A binder for this site on the DUF2591 domain-containing protein from Erwiniaceae had to match a chemically mixed surface. Exposed strands presented aliphatic and aromatic side chains beside serine hydroxyls, a glycine-rich loop offered mostly backbone, and acidic and basic groups lay close by. The problem was to cover the nonpolar patches without leaving buried polar groups unpaired. All structures and binding effects described here were predicted by computation, not measured.

Target sequence: MQTETVQTDELEGKALEWAVLKAIGGAWPKGAATTWDKAGYLINNLNIFLSSGGHKQMFIAYLDERAPSVGKTLPEAVYRAVVHASIGSWISVPVSILKA

Starting minibinder, 93 residues: PTEEERVGFEALARVLKKRLNEEGYREFLYHVRKFIEWKNFAGLVEYLKSFLDPEEDKDIIEVLEGILKYPPKEQEERARELLKIIKEVFAQN

Here is the predicted structure of the unmutated complex.
């Protein structure tokens, strides 16, 4: 299986969703159907701290006061923070998922 | 870092100094130190760009994006030098 090593805060779309699922151990709770449901689950159940960047739409998320990540949406920032805290700043992703 | 990179870092610091009050600067430093501590240089660059205008600050943005083209240790070196330059500029009166 071919993989590519990328920075966590460069992950987006399906690659990011794959990474979050891996970071949480492969299962979402019953009833977490949408991106926002899943992000809400993470915020509600983990020690997530949220902040913002400059004057633009920029979200910053931390898990346990560590592993800061950014995103253009709140779920994106939260997902990246969880991946960063669990896996690290760099993650190996299957090339097939990056192409999807 | 190259002389061109240092010129760009100083230009960024001066833009930040115009735009951040004391409280904003304190919060900014908190985030920047955390991005560096946790080696999230892609996140750091995006955070820094969020204070910049895509048209007016194009040259600064190009310098920042250039950091990510280096291997991780060189990205860290540049991020730490950038932080040092920001502190130096903010300490001037």
């Amino acid at each position: 299986m071919q993989t590519e090593t990328v920075q966590t805060d460069e992950l987006e779309g399906k690659a990011l969703e794959w990474a979050v699922l891996k970071a949480i151990g492969g299962a979402w709770p019953k009833g977490a159907a949408t991106t926002w449901d899943k992000a809400g689950y993470l915020i509600n159940n983990l020690n997530i701290f949220l902040s913002s960047g400059g004057h633009k739409q920029m979200f910053i998320a931390y898990l346990d006061e560590r592993a800061p990540s950014v995103g253009k949406t709140l779920p994106e920032a939260v997902y990246r923070a969880v991946v960063h805290a669990s896996i690290g700043s760099w993650i190996s992703v299957p090339v097939s998922i990056l192409k999807a | 870092p190259t002389e061109e990179e240092r010129v760009g870092f100083e230009a960024l610091a001066r833009v930040l100094k115009k735009r951040l009050n004391e409280e904003g600067y304190r919060e900014f430093l908190y985030h920047v130190r955390k991005f560096i501590e946790w080696k999230n240089f892609a996140g750091l660059v995006e955070y820094l760009k969020s204070f910049l205008d895509p048209e007016e600050d194009k040259d600064i943005i190009e310098v920042l994006e250039g950091i990510l083209k280096y291997p991780p240790k060189e990205q860290e070196e540049r991020a730490r030098e950038l932080l040092k330059i920001i502190k130096e500029v903010f300490a001037q009166n």

Each mutant was made from, and compared with, the best design so far, called the template. Residues belong to the binder unless assigned to the target.

## Mutant 1: positions 31, 39, 42 and 53

His31Ser/Lys39Gln/Ala42Glu/Asp53Glu removed a histidine that hydrogen-bonded to target Ser51 and Tyr62 and lay against target Ile60. Ala42 sat among target Gln7, Asp9 and Glu10, Lys39 grazed target Ser89, and Asp53 had no lasting contact. The mutant ranked far worse and could not be placed reliably on the target. Losing the imidazole or adding a carboxylate beside acidic residues could each have been responsible.

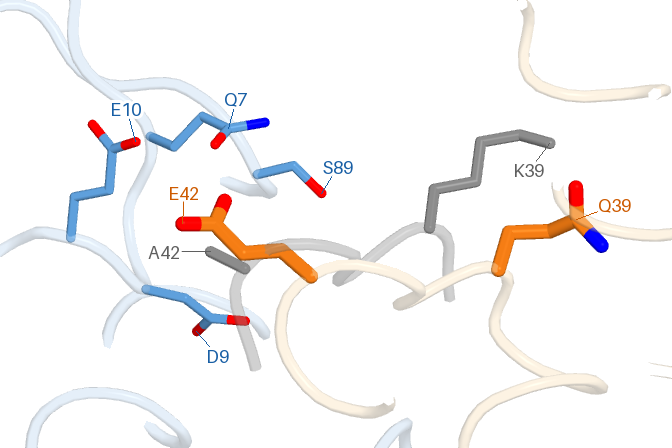
Ala42Glu and Lys39Gln near target Gln7, Asp9, Glu10 and Ser89, with old side chains gray, new ones orange and target residues blue. Dashes in these pictures mark polar contacts in a single prediction; a bond that most other predictions lack is treated as absent in the text.

## Mutant 2: position 38

Trp38Phe shrank an aromatic side chain in helix 2 that covered target Arg66, Ala67 and Pro68, while its backbone hydrogen-bonded to target His84 and Ser89. Predicted affinity fell sharply, and no dependable binding mode emerged. The target loop may have required the particular shape or polarity of the indole.

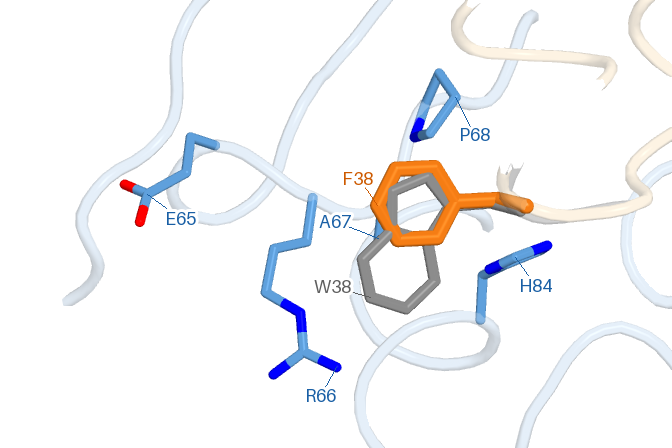
Trp38Phe beside target Glu65, Arg66, Ala67, Pro68 and His84.

## Mutant 3: position 28

Phe28Leu replaced a helix 2 residue that had no persistent contact with the target. The mutant ranked better and became the template. Leu28 also stayed clear of the target, while the Trp38 backbone bonds to target His84 and Ser89 and the packing of Asn40 against target Asp9 disappeared. The contacts did not explain the gain, which may have arisen within the binder's own fold.

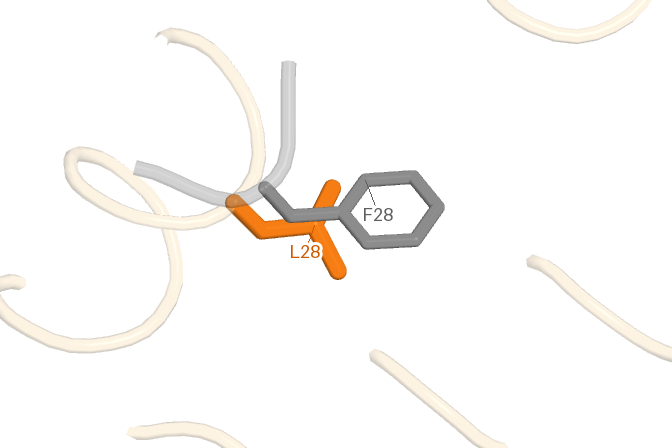
Phe28Leu, with no target residue near enough to be drawn.

## Mutant 4: position 19

Arg19Leu removed a charge from helix 1, at a position that did not engage the target. The result was a poorer predicted binder and was not kept. Leu19 made no stable contact either, so any cost was presumably indirect, perhaps through lost polar interactions within the binder.

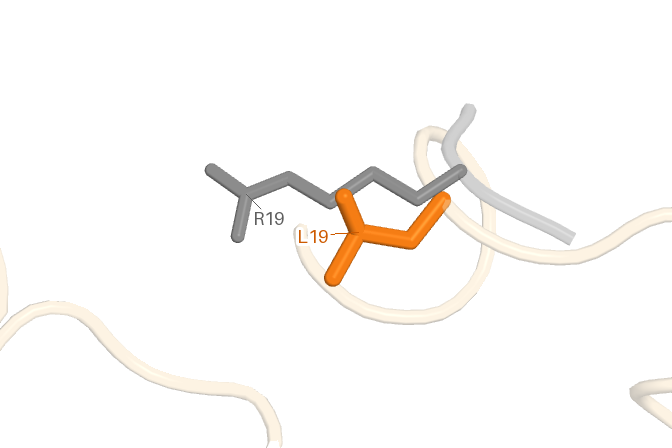
Arg19Leu, with no target residue within drawing range.

## Mutant 5: positions 35, 46, 49 and 71

In Phe35Met/Glu46Lys/Lys49Glu/Pro71Ser, the original Phe35 rested on target Pro68 and Val70, and Glu46 only brushed target Met58 and Val70. Lys49 and Pro71 had no regular target partner. Predicted affinity rose, and all four mutations joined Phe28Leu in the template.

Met35 kept the ring's contacts and also reached target Ile60, suggesting that a flexible, unbranched chain suited this nonpolar patch. The Trp38 backbone bond to target His84 and the Asn40 packing against target Asp9 returned, and the Lys39 backbone gained a hydrogen bond to target Ser89. Lys46, however, lay near target Arg80, a potentially repulsive pairing. No single mutation could be credited.

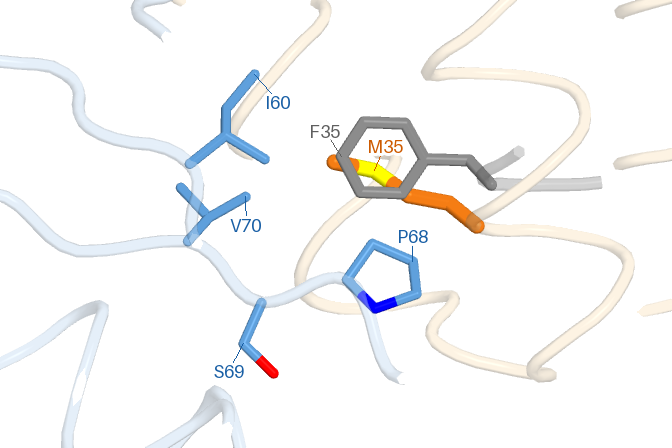
Phe35Met beside target Ile60, Pro68, Ser69 and Val70.

## Mutant 6: positions 31, 39, 40 and 42

His31Arg/Lys39Glu/Asn40Phe/Ala42Met altered the histidine at target Ser51 and Tyr62, along with the turn into helix 3. There, Asn40 hydrogen-bonded to target Asp9 and the backbone of target Pro68, and the Lys39 and Ala42 backbones bonded to target Ser89 and Gln7, respectively. This mutant was expected to be a much weaker binder, and its placement was uncertain. Phenylalanine could not supply the amide's hydrogen bonds, and added bulk at positions 31 and 42 may have crowded the interface.

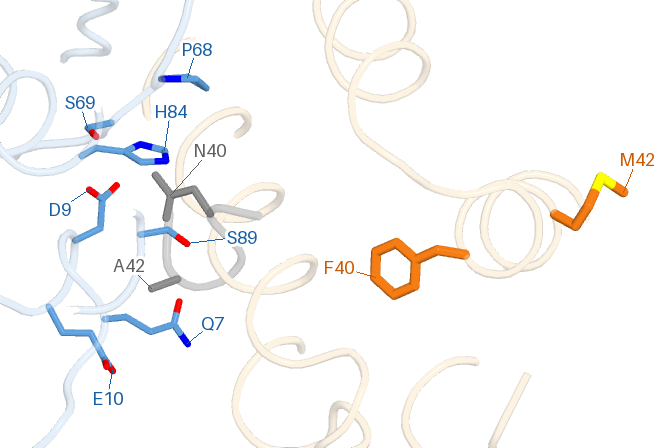
Asn40Phe and Ala42Met, overlaid on the template's pose, near target Gln7, Asp9, Glu10, Pro68 and His84.

## Mutant 7: positions 27, 34, 41 and 68

Glu27Gln/Lys34Thr/Phe41Arg/Leu68Val changed a glutamate hydrogen-bonded to target Ser51 and a lysine lying against target Tyr62. Phe41 and Leu68 made only glancing contact with target Gln7. The combination ranked far worse, without a credible docked arrangement. Threonine may have been too short to cover the tyrosine, or arginine may have disturbed the binder's nonpolar packing.

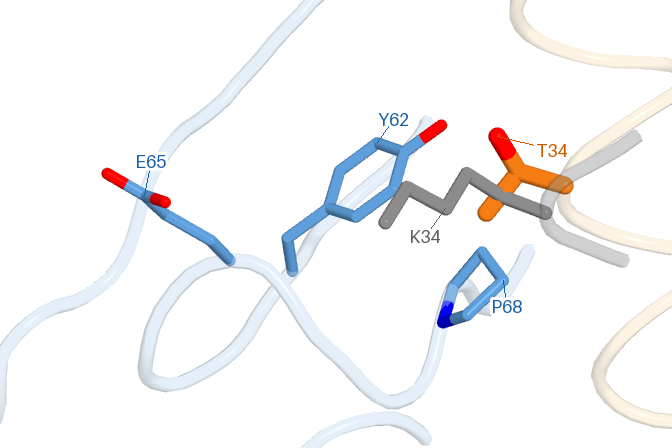
Lys34Thr beside target Tyr62, Glu65 and Pro68.

## Mutant 8: position 38

Trp38Asn put a small amide where the indole spanned target Arg66, Ala67 and Pro68. The mutation was expected to reduce affinity and was not carried forward. Asn38 retained contact with target Pro68 and the backbone bond to target His84, but no longer covered target Arg66 or Ala67, a likely source of the loss. It nevertheless cost less than phenylalanine, so size alone did not set the outcome.

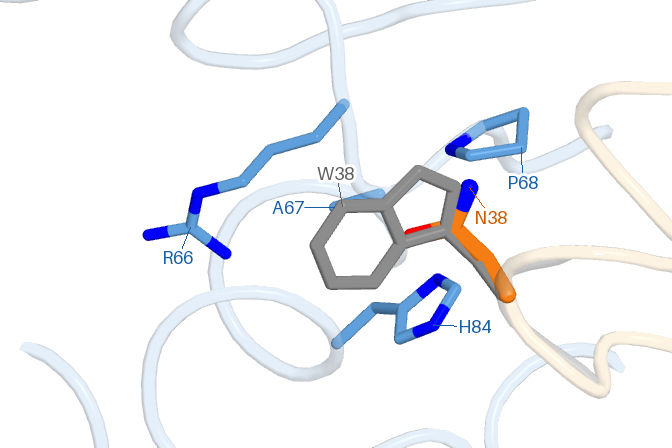
Trp38Asn beside target Arg66, Ala67, Pro68 and His84.

## Mutant 9: position 31

His31Phe substituted a nonpolar ring for the imidazole that touched target Ile60 and hydrogen-bonded to target Ser51 and Tyr62. Predicted affinity fell steeply, and the complex could not be modelled with confidence. Because this mutation stood alone, it suggested that the target hydroxyls needed a suitably positioned polar partner. The earlier serine and arginine mutants were consistent with that reading, although they carried other changes.

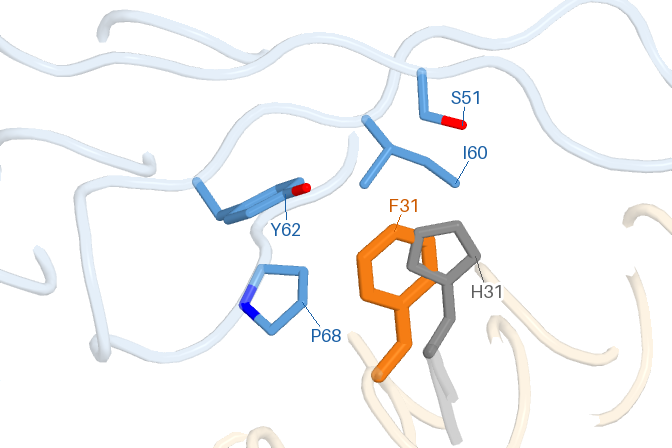
His31Phe among target Ser51, Ile60, Tyr62 and Pro68.

## Mutant 10: positions 34, 40, 42 and 51

Lys34Arg/Asn40Ile/Ala42Ser/Phe51Trp replaced the partners of target Tyr62, Asp9 and Gln7, respectively, and the ring lying over target Gly53 and Gly54. It was a much poorer predicted binder, with no well-defined orientation. Loss of the Asn40 amide was one plausible cause and a larger ring against the glycine loop another, but their effects could not be separated.

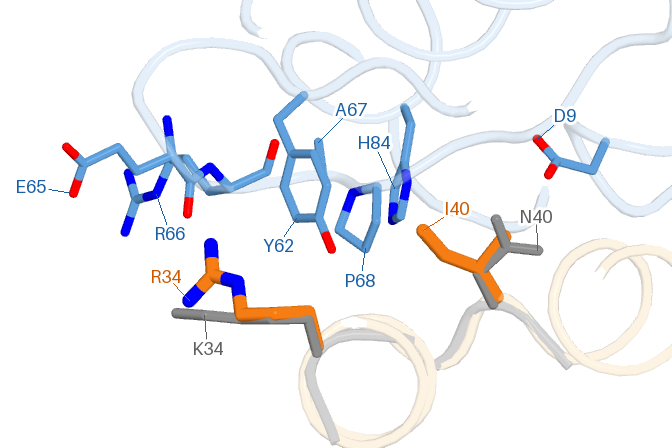
Asn40Ile and Lys34Arg, superposed on the template's pose, near target Asp9, Tyr62, Pro68 and His84.

## Mutant 11: positions 34, 35, 39 and 50

Lys34Ile/Met35Ile/Lys39Arg/Ser50Pro changed the helix 2 residues covering target Tyr62, Ile60, Pro68 and Val70, and the lysine at target Ser89. Ser50 had hydrogen-bonded to the backbone of target Gly54 and touched target His55 and Met58. The mutant ranked far below the template, and its binding geometry was unresolved. Proline removed the hydroxyl and may have distorted helix 3, while adjacent β-branched residues may have suited helix 2 poorly.

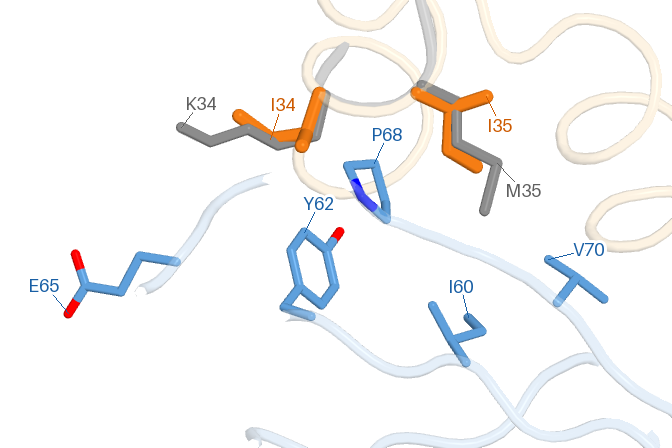
Met35Ile and Lys34Ile, laid onto the template's pose, near target Ile60, Tyr62, Pro68 and Val70.

## Mutant 12: position 46

Lys46Leu removed the positive charge next to target Arg80. Predicted affinity fell, so lysine was retained. Leu46 settled against target Val70, and the Trp38 backbone regained its bond to target Ser89. These apparently favorable changes did not account for the result, which cautioned against judging a residue by one like-charge pairing.

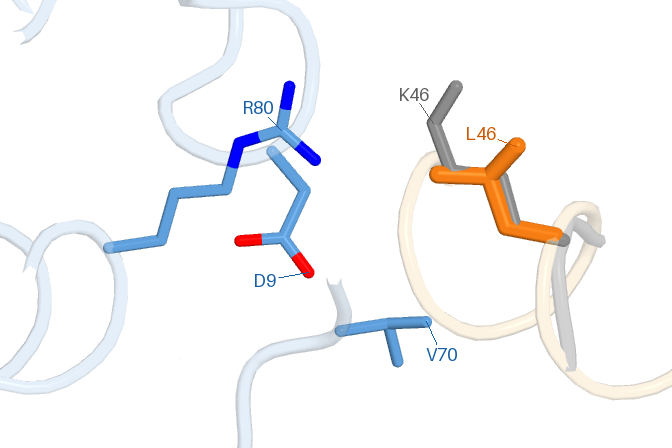
Lys46Leu near target Asp9, Val70 and Arg80.

## Mutant 13: positions 39, 40, 50 and 51

Lys39Gln/Asn40Phe/Ser50Asn/Phe51Met altered both the loop bonded to target Ser89, Asp9 and Pro68 and the helix 3 pair that met the loop around target Gly54. These mutations were expected to reduce affinity greatly, and no trustworthy model of the complex resulted. Every mutant with a nonpolar residue at position 40 fared similarly, which implicated the amide without isolating it.

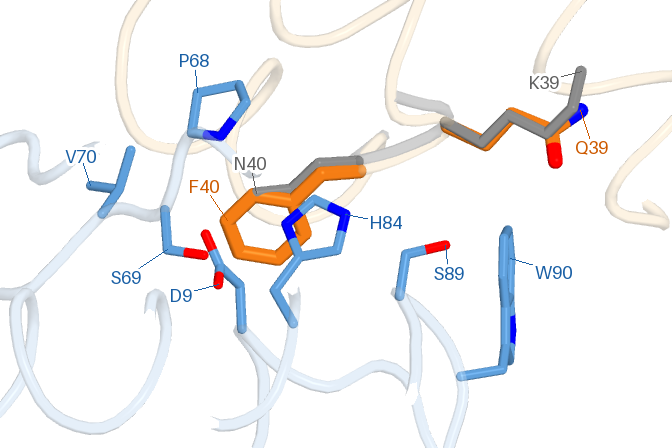
Asn40Phe and Lys39Gln, overlaid on the template's pose, near target Asp9, Pro68, His84 and Ser89.

## Mutant 14: position 38

Trp38Leu exchanged the indole over target Arg66, Ala67 and Pro68 for a branched aliphatic group. A much weaker binder was predicted. Leu38 touched target Ala67, Pro68 and His84 but not Arg66, and its backbone bond moved from target His84 to Ser89. Lys34 reached target Pro68, whereas Met35 left target Val70, Lys39 lost its bond to target Ser89, and Lys46 no longer neighbored target Arg80. These shifts suggested that tryptophan helped to seat helix 2 in a way that hydrophobicity alone could not reproduce.

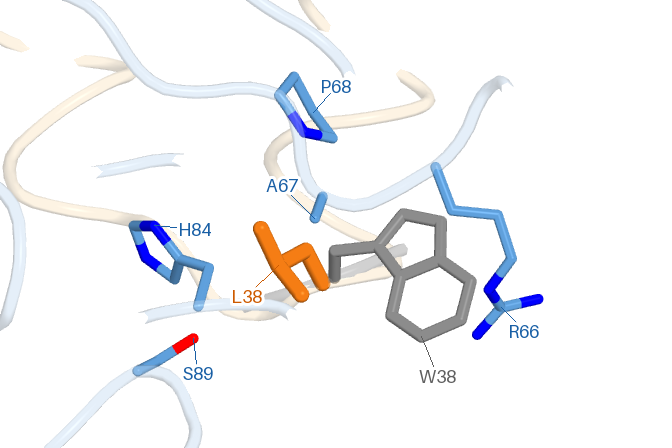
Trp38Leu beside target Arg66, Ala67, Pro68, His84 and Ser89.

## Mutant 15: position 51

Phe51Ile placed a β-branched side chain where the ring had covered target Gly53 and Gly54. The mutant ranked far worse. Ile51 only skimmed target Gly54 and His55, and Glu27 and His31 lost their hydrogen bonds to target Ser51. A flat ring probably fitted the exposed glycine backbone better and helped to hold the nearby polar groups in register.

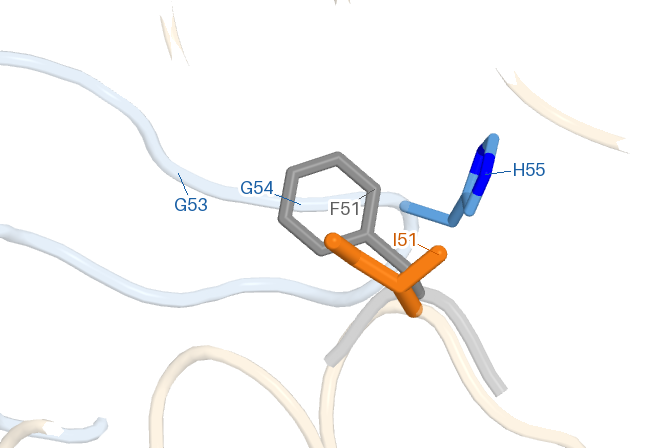
Phe51Ile beside target Gly53, Gly54 and His55.

## Mutant 16: positions 42, 47, 50 and 75

Ala42Leu/Tyr47Gly/Ser50Ala/Gln75Phe removed the tyrosine covering target Gly53 and Ile60 and the hydroxyl bonded to target Gly54. Gln75 and the Ala42 backbone had hydrogen-bonded to target Gln7. Predicted affinity dropped markedly, leaving no convincing bound arrangement. Glycine probably left a gap and loosened helix 3, although the lost polar groups or the bulk at position 42 could also have contributed.

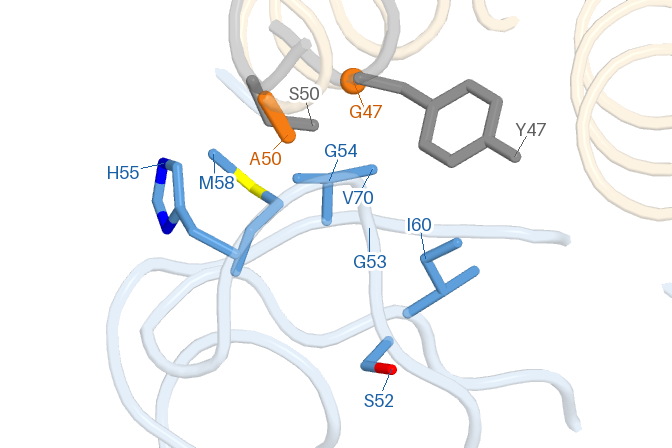
Ser50Ala and Tyr47Gly, superposed on the template's pose, near target Gly53, Gly54, His55, Met58 and Ile60.

## The resulting design and the site's preferences

The best design was mutant 5, which carried Phe28Leu/Phe35Met/Glu46Lys/Lys49Glu/Pro71Ser. It ranked far better than the starting design, and its interface was predicted with confidence.

Final sequence: PTEEERVGFEALARVLKKRLNEEGYRELLYHVRKMIEWKNFAGLVKYLESFLDPEEDKDIIEVLEGILKYSPKEQEERARELLKIIKEVFAQN

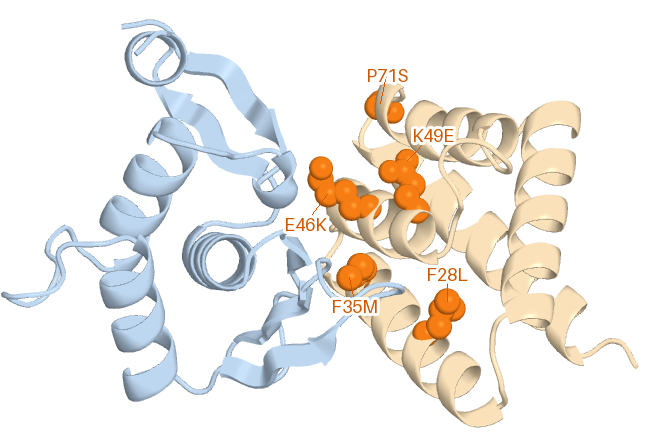
The final complex, with the target pale blue, the binder pale orange and side chains that differ from the start as orange spheres.

The predictions favored an interface carried by helices 2 and 3 and their connecting loop. Single mutations gave the clearest support for a polar ring, His31, at target Ser51 and Tyr62; an indole, Trp38, across target Arg66 to Pro68; and a flat ring, Phe51, over target Gly53 and Gly54. They also favored Leu28 over phenylalanine, and Arg19 and Lys46 over leucine, for reasons the contacts did not reveal.

Combined mutations pointed less firmly to a flexible nonpolar Met35 at target Ile60, Pro68 and Val70, an Asn40 amide at target Asp9, a small Ala42 beside target Gln7 and Glu10, Lys34 along target Tyr62, and Tyr47 and Ser50 at the glycine loop. The predictions disfavored shrinking the tryptophan, trading Phe51 for a branched chain, replacing hydrogen-bonding side chains with nonpolar ones and, more tentatively, placing proline or glycine in helix 3.